Q: Which surface of the target does the binder cover?

A: The binder, a nanobody, covers a patch of loops, strands and helix on the flagellar basal body P-ring formation protein FlgA from Ignavibacteriota, where hydrophobic and charged side chains mingle. All structures and outcomes here are computed, with nothing measured in a lab.

Q: The target sequence is MICLLSILIGFFTVQNNSLDLQLKKHLNAQFSDYAKYEYQIVQAPRSYSRIEINSEKKSRLSKNYLYVPVKIYDSKKILSLSLLTLRVKLYKKVMVATKDISRSEILNTAFFEEKLDDVSMYEGRTVSSENDLRNLRSRVLIKSGSILTVDAIEPVPVIFKGDKVTLHTGKTGVDVAVDVIARQDGCVGDVISVYSSGSKLFKGKIIDKTTIKLVE

The starting nanobody is EVQLVESGGGVVQPGGSLRLSCAASGFSIILYNMYWYRQAAGIERELIASITNDGRTKYVDSVKGRFTISRDNSENTMYLQMNSLRAEDTGLYYCTAGLWRPGRSEDDDDHDYWGQGTLVTVSS

Co-folded model of the target and the binder:
């Protein structure tokens, strides 16, 4: 059973201690921010007398595949550059929803359970239990059992629809300020529609909870 | 109150290294793209490195291979490791943050939050 898998997926039945030690050192350093990792060599150079990891080049991670630059030497000590391809699992603590969380619901850590899980397919988008969830709300329905990601959350708006705010031209030397009413919720940096007292519509970029900068 | 505070600047000889830090307070950086700008005397600020909320990095050619941007979301902090420093790297270094949203450009020069800057001087 194991030997058949090693033939099909490049798993070796006779361990190369030098390469295995180099890989463990390399992966321990590269994945030091993960709780643990697993790997399997899925593509390797076929023929060499000596192999070493090419520390001059960075390994490239693409989802659950790691491409490790290597130097290989033939029996005449002639150098060639090549790659190892590893399939990896990379484990981090993640936050898993214990209930459905409605769109725009303010996040509470009590809505989540910490779990150790493979995050290699999330491309750094998972949320750790160590991250500050204060002043965040859901952007979408978050289903019970799903892993919390940055895609699903947003800051609580600093301006809500109906708020009175001050619209500024943003020009130096002459600062025209007009009281306006926000037409939409928004966070700092968002461009929102606002109304003047004469019902004229403007667009403004949110600076803080009371201030927007006119966008022409 | 929202702040970005840079630290780690100083005087270093050519070929030396510095590590800059940018600590955010009043907001969580997990939703933000983060940027380093450099301003030499008499020159406009230039973007030199960026890191998206999901960890993708970009560099201008003049620093590529010498500088490394990174972020630690659990510490709410961004870093710039600067190696092989040159005299032309002298300047005021600013960190900035822009909220990541679908439809917002990550290349917009008018970011949401700006730090005050930390001075780096490369001289013999």

Numbering runs sequentially along each chain, without an antibody scheme. Each mutant is built on, and compared with, the best nanobody so far, called the reference. What do Y32F and D54S do?

A: Binder Y32, in CDR1, grazes target P155, while D54, in CDR2, brushes target E123, G124 and R125. The pair is computed to be unfavorable. F32 has no lasting contact, S54 only skims E123, and binder D112 and Y113 lose target V188, suggesting that the effect spreads to CDR3.

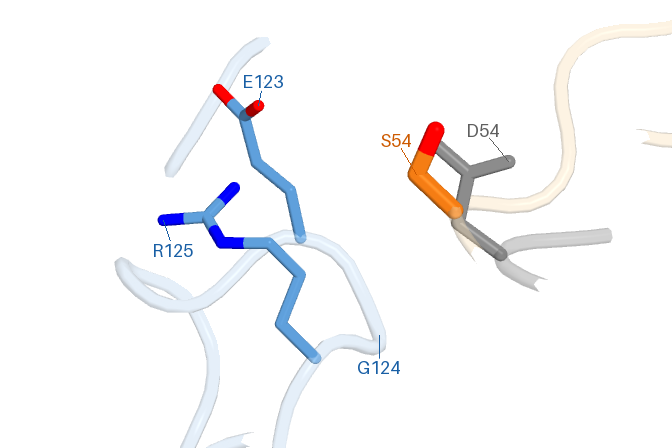
D54S near target E123, G124 and R125, with the old side chain gray, the new one orange and target residues blue. Only one of the repeated predictions is pictured each time, with dashes for its possible hydrogen bonds; some don't hold up in repeat predictions, and the text doesn't count them.

Q: What about L31I with Y32W?

A: Binder L31 nestles against target V150, I153, E154 and P155, and Y32 grazes P155. The calculation strongly disfavors this mutant. No reliable pose emerges, perhaps because β-branched isoleucine or bulky tryptophan fits poorly.

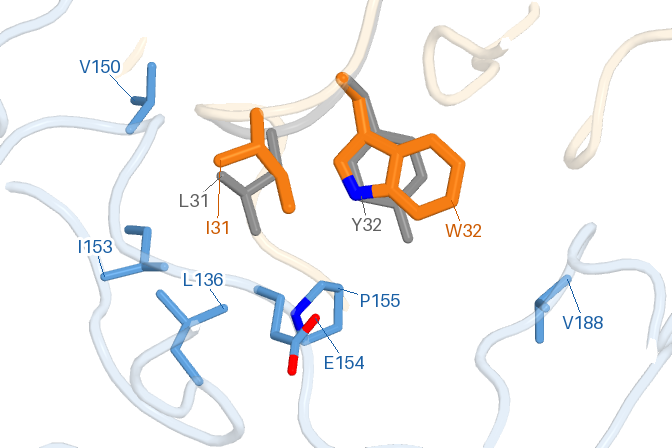
L31I and Y32W overlaid on the reference pose, near target V150, I153 and P155.

Q: And L31Q, P102A and D112E?

A: Besides L31 on its largely hydrophobic patch, these replace CDR3 residues resting on target R139 and V188, respectively. They are expected to hurt greatly. The binder's placement becomes uncertain, with polar glutamine on that patch a plausible cause.

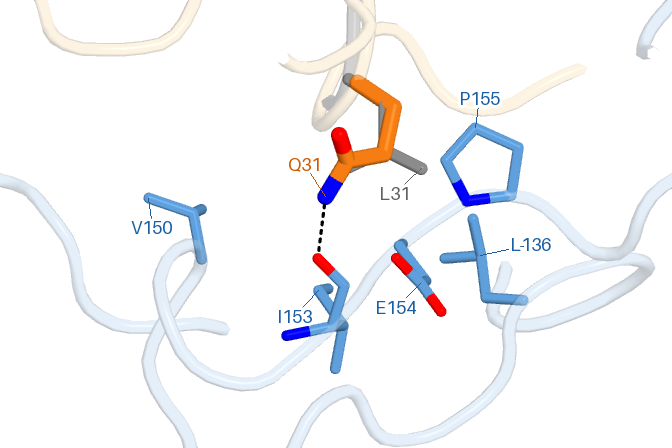
L31Q near target V150, I153 and P155.

Q: How do L31N, P102W and Y113E fare?

A: L31 again leaves the patch around target I153, while P102 had contact with target R139 and Y113 with V188. The set is predicted to destabilize the complex severely. There is no dependable pose, possibly because two nonpolar contacts receive polar replacements.

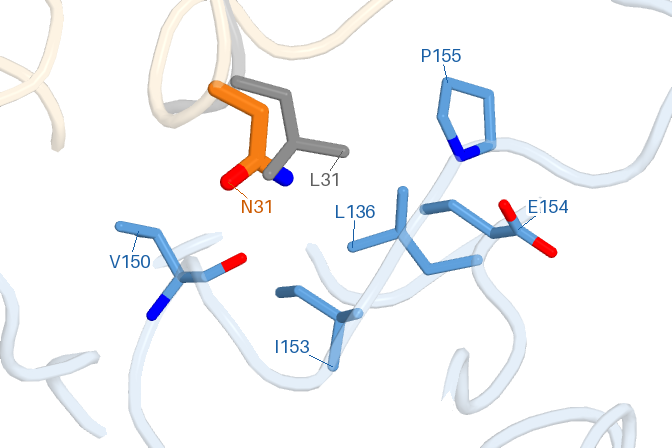
L31N overlaid on the reference pose, near target V150, I153 and P155.

Q: What happens with I30N and R104W?

A: Binder I30 lies against target V127 and N131. R104, in CDR3, forms a salt bridge with target D190 and hydrogen bonds to the backbone of V188 and G189. The mutant is computed to be very unfavorable. Its new contacts are unresolved, but asparagine offers less hydrophobic surface and tryptophan cannot form the salt bridge.

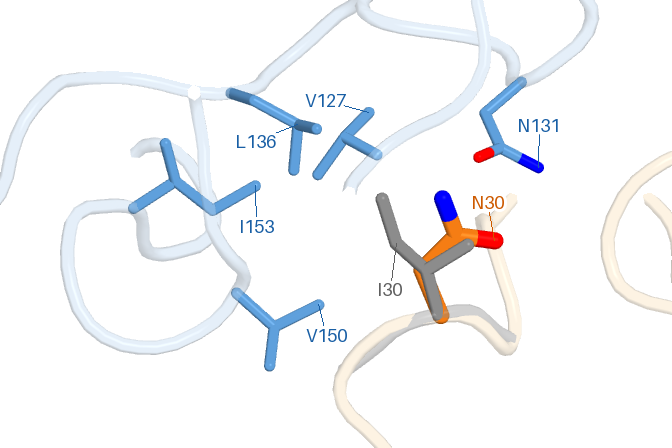
I30N overlaid on the reference pose, near target V127 and N131.

Q: And L99E with R104Y?

A: Binder L99 rests on target P155 and C187, and R104 pairs with D190. These substitutions are heavily disfavored by the calculation. No clear pose results; adding an acid while removing a positive charge may be costly near acidic D190.

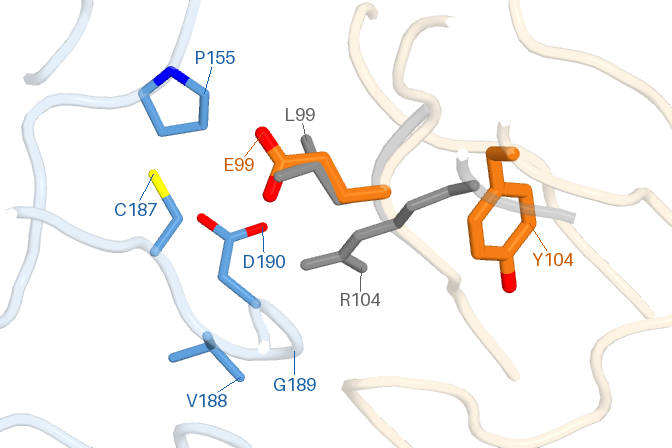
L99E and R104Y overlaid on the reference pose, near target P155, C187 and D190.

Q: What of L31F, P102Y and D112W?

A: The original residues meet the target's I153 patch, R139 and V188, respectively. Replacing them is expected to hurt badly. The binder cannot be placed reliably, and the three rings may simply need too much room.

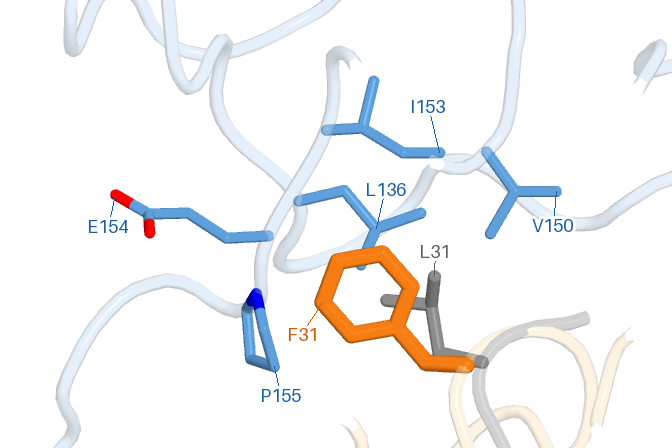
L31F near target V150, I153 and P155.

Q: How about L31E, D54H and D110E?

A: L31 touches target E154 within its patch, D54 brushes the loop around target G124, and D110 makes a salt bridge and a backbone hydrogen bond with target K205. A large destabilization is predicted. The pose is uncertain, though a glutamate beside E154 could suffer both burial and repulsion.

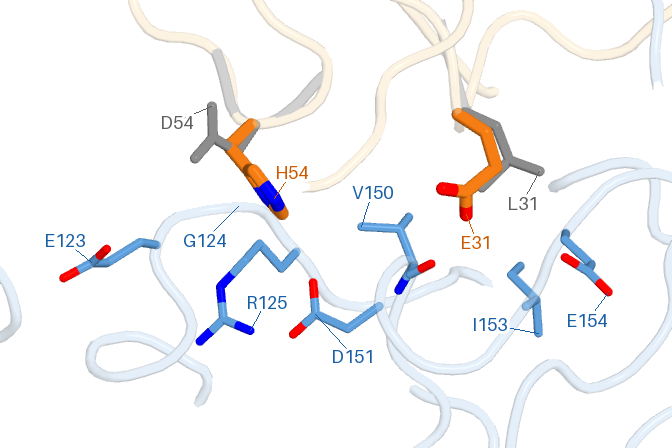
L31E and D54H overlaid on the reference pose, near target E123, R125, I153 and E154.

Q: What do R101Y and D112K do?

A: Binder R101 forms salt bridges with target E154 and D190, and D112 leans on V188. The calculation disfavors the pair. Y101 merely grazes target R139, while K112 gains a salt bridge to D190, apparently too little to replace an arginine serving both acids.

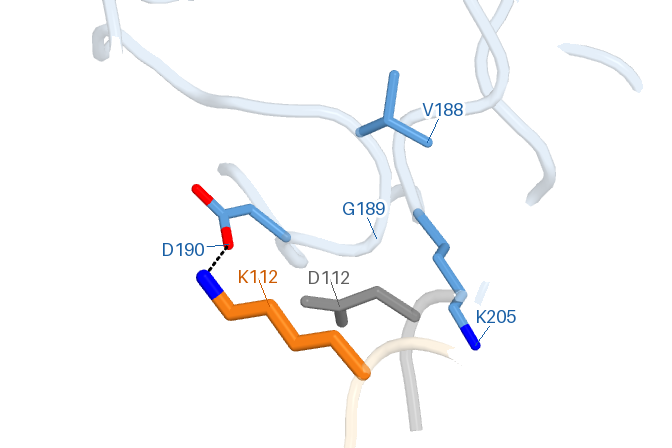
D112K near target V188, D190 and K205.

Q: And I30V, Y32F and R101H?

A: I30 contacts target V127 and N131, Y32 skims P155, and R101 bridges E154 and D190. This combination is computed to be highly unfavorable. It yields no trustworthy pose, perhaps because valine fills less space and histidine lacks arginine's reach and dependable charge.

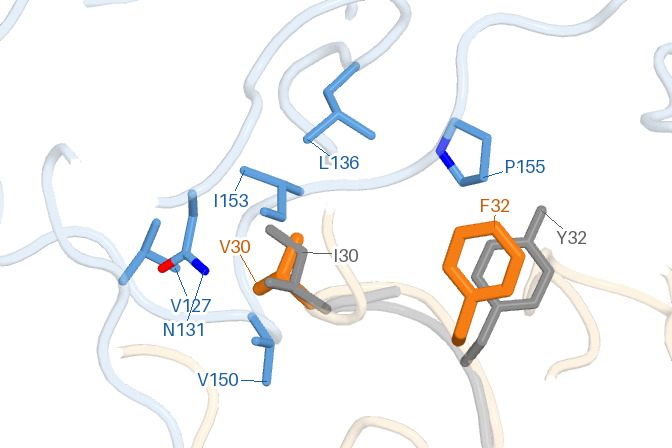
I30V and Y32F near target V127, N131 and P155.

Q: What about I30R with D112E?

A: Binder I30 sits on target V127 and N131, and D112 on V188. The mutant is predicted to destabilize the complex greatly. Its placement is unresolved. A charge beside V127 may be hard to accommodate, although D112E could contribute too.

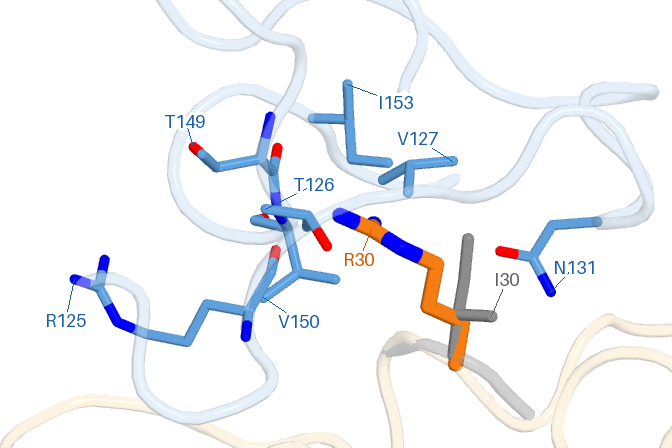
I30R overlaid on the reference pose, near target V127, N131 and V150.

Q: How do I29L, I30L and G98R fare?

A: Of these binder residues, only I30 steadily touches the target, at V127 and N131. The calculation favors this mutant, and all three substitutions enter the reference. L30 keeps the same partners, and L29 and R98 have no lasting ones, so the contacts do not explain the gain.

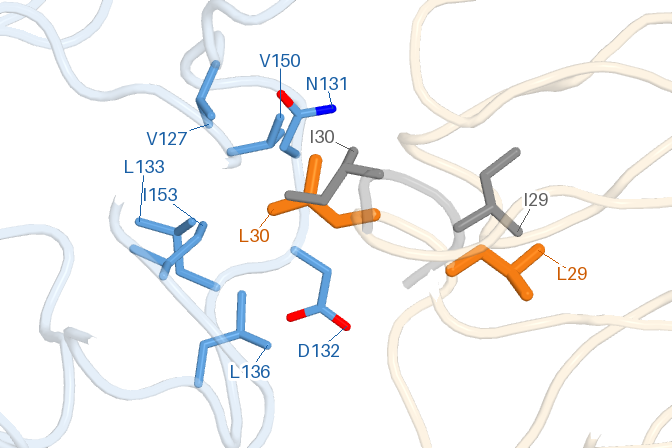
I30L and I29L near target V127, N131 and L136.

Q: What happens with L30F and R98S?

A: L30 rests on target V127 and N131, while R98 makes no persistent contact. The pair is expected to help and is carried into the reference. F30 keeps those partners and adds target L136 and I153; S98 stays uninvolved. Binder L31 trades target V150 and E154 for L136, and R104 and D110 pick up contacts with target G189 and K205. The ring probably fills the hydrophobic patch better, though its effect is not isolated.

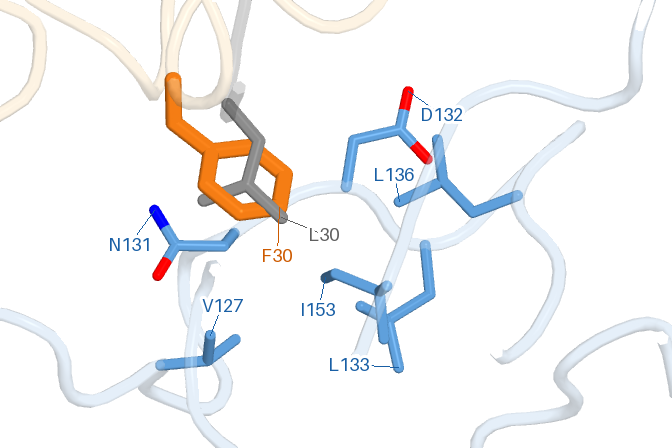
L30F near target V127, N131, L136 and I153.

Q: And L29F with D54N?

A: L29 has no regular target partner, and D54 only brushes target E123 and G124. Predicted to stabilize the complex, this mutant becomes the reference. N54 hydrogen-bonds to target R125 and the E123 backbone, and lies against G124 and R125. Binder D108 also gains a salt bridge to target K205. A neutral amide can donate hydrogen bonds where aspartate cannot, which likely suits this loop. F29 still lacks steady contact but could act indirectly.

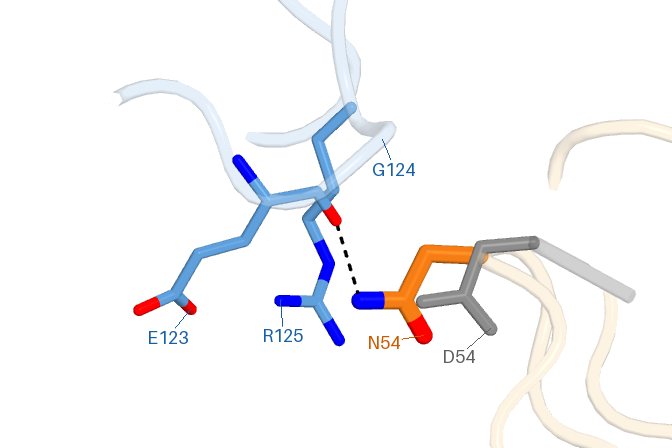
D54N near target E123, G124 and R125.

Q: What do F30A and L31Y do?

A: Both original residues contact target L136, V150 and I153, with F30 extending to V127 and N131, and L31 to P155. The pair is strongly disfavored by the calculation. No reliable pose remains; alanine may leave a gap while tyrosine crowds the neighboring site.

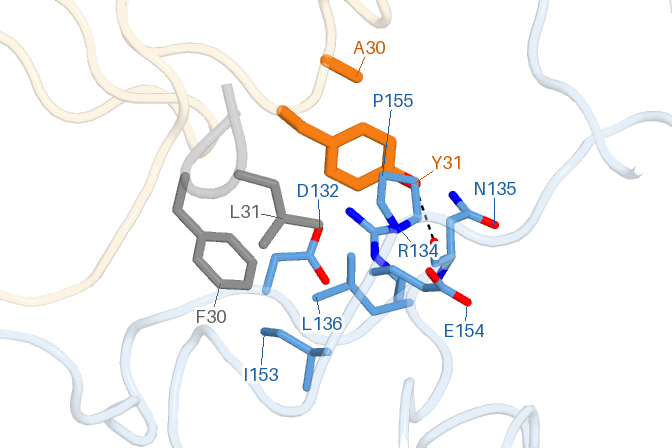
L31Y and F30A near target L136, I153 and P155.

Q: How about F30L, N54D and D108S?

A: F30 spans the target's hydrophobic patch, N54 bonds to E123 and R125, and D108 pairs with K205. The set is expected to hurt. L30 misses target L136 and I153, D54 loses the hydrogen bonds, and S108 holds no contact. Binder W100 also loses target V150 and D151. This supports roles for F30 and N54 without separating them.

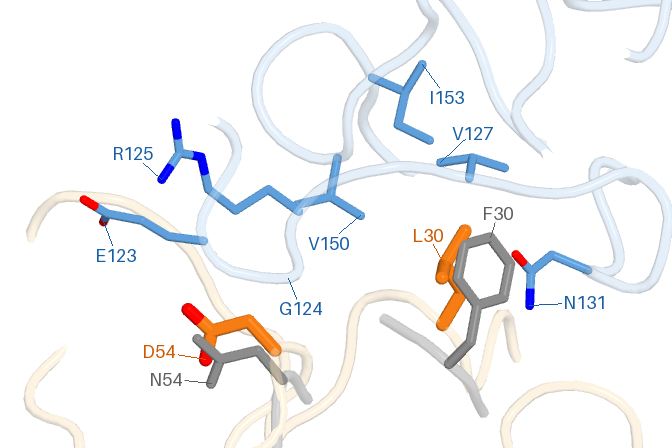
F30L and N54D near target E123, R125, V127 and I153.

Q: And S28I with Y113I?

A: Binder S28 lightly touches target R134 and L136, and Y113 lies on V188. The result is computed to be very unfavorable. I28 gains target N135, L136 and P155, but I113 only grazes V188. Despite new contacts elsewhere, binder F30 loses V127 and V150, and L31 loses L136, suggesting a shift that unseats the central packing.

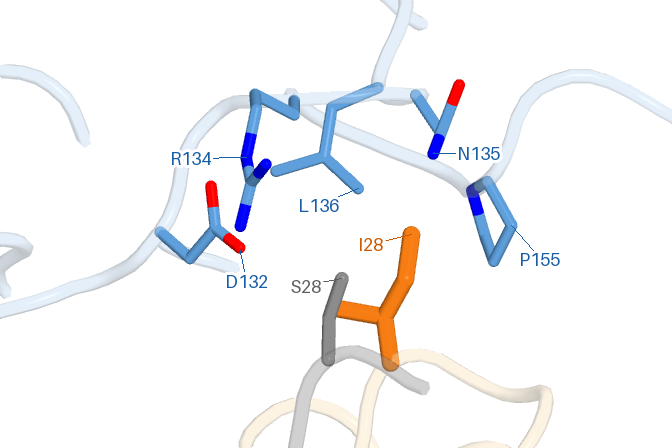
S28I near target N135, L136 and P155.

Q: Which design is best overall?

A: The reference carrying I29F, I30F, D54N and G98S. The calculation strongly favors it over the start, and its interface is predicted with confidence.

Its sequence is EVQLVESGGGVVQPGGSLRLSCAASGFSFFLYNMYWYRQAAGIERELIASITNNGRTKYVDSVKGRFTISRDNSENTMYLQMNSLRAEDTGLYYCTASLWRPGRSEDDDDHDYWGQGTLVTVSS

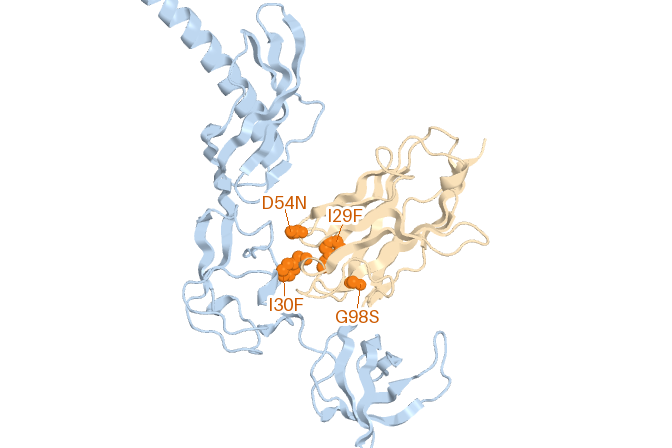
The final complex, with the target pale blue, the binder pale orange and side chains that differ from the start as orange spheres.

Q: What does this target want from a binder?

A: The predictions favor fitted hydrophobic side chains in CDR1, with F30 and L31 covering target V127, L136, V150, I153 and P155. In CDR2, they favor a neutral hydrogen-bonding residue, N54, beside target E123 and R125.

In CDR3, they favor complementary charges: R101 and R104 facing the target's acidic E154 and D190, and D108 and D110 facing K205. Binder L99, W100, P102, D112 and Y113 supply the surrounding packing.

They argue against small or polar residues at binder position 30, replacing L31 or either of those arginines, and giving up Y113's contact with target V188. Because every mutant combines substitutions, these preferences for single positions remain inferences.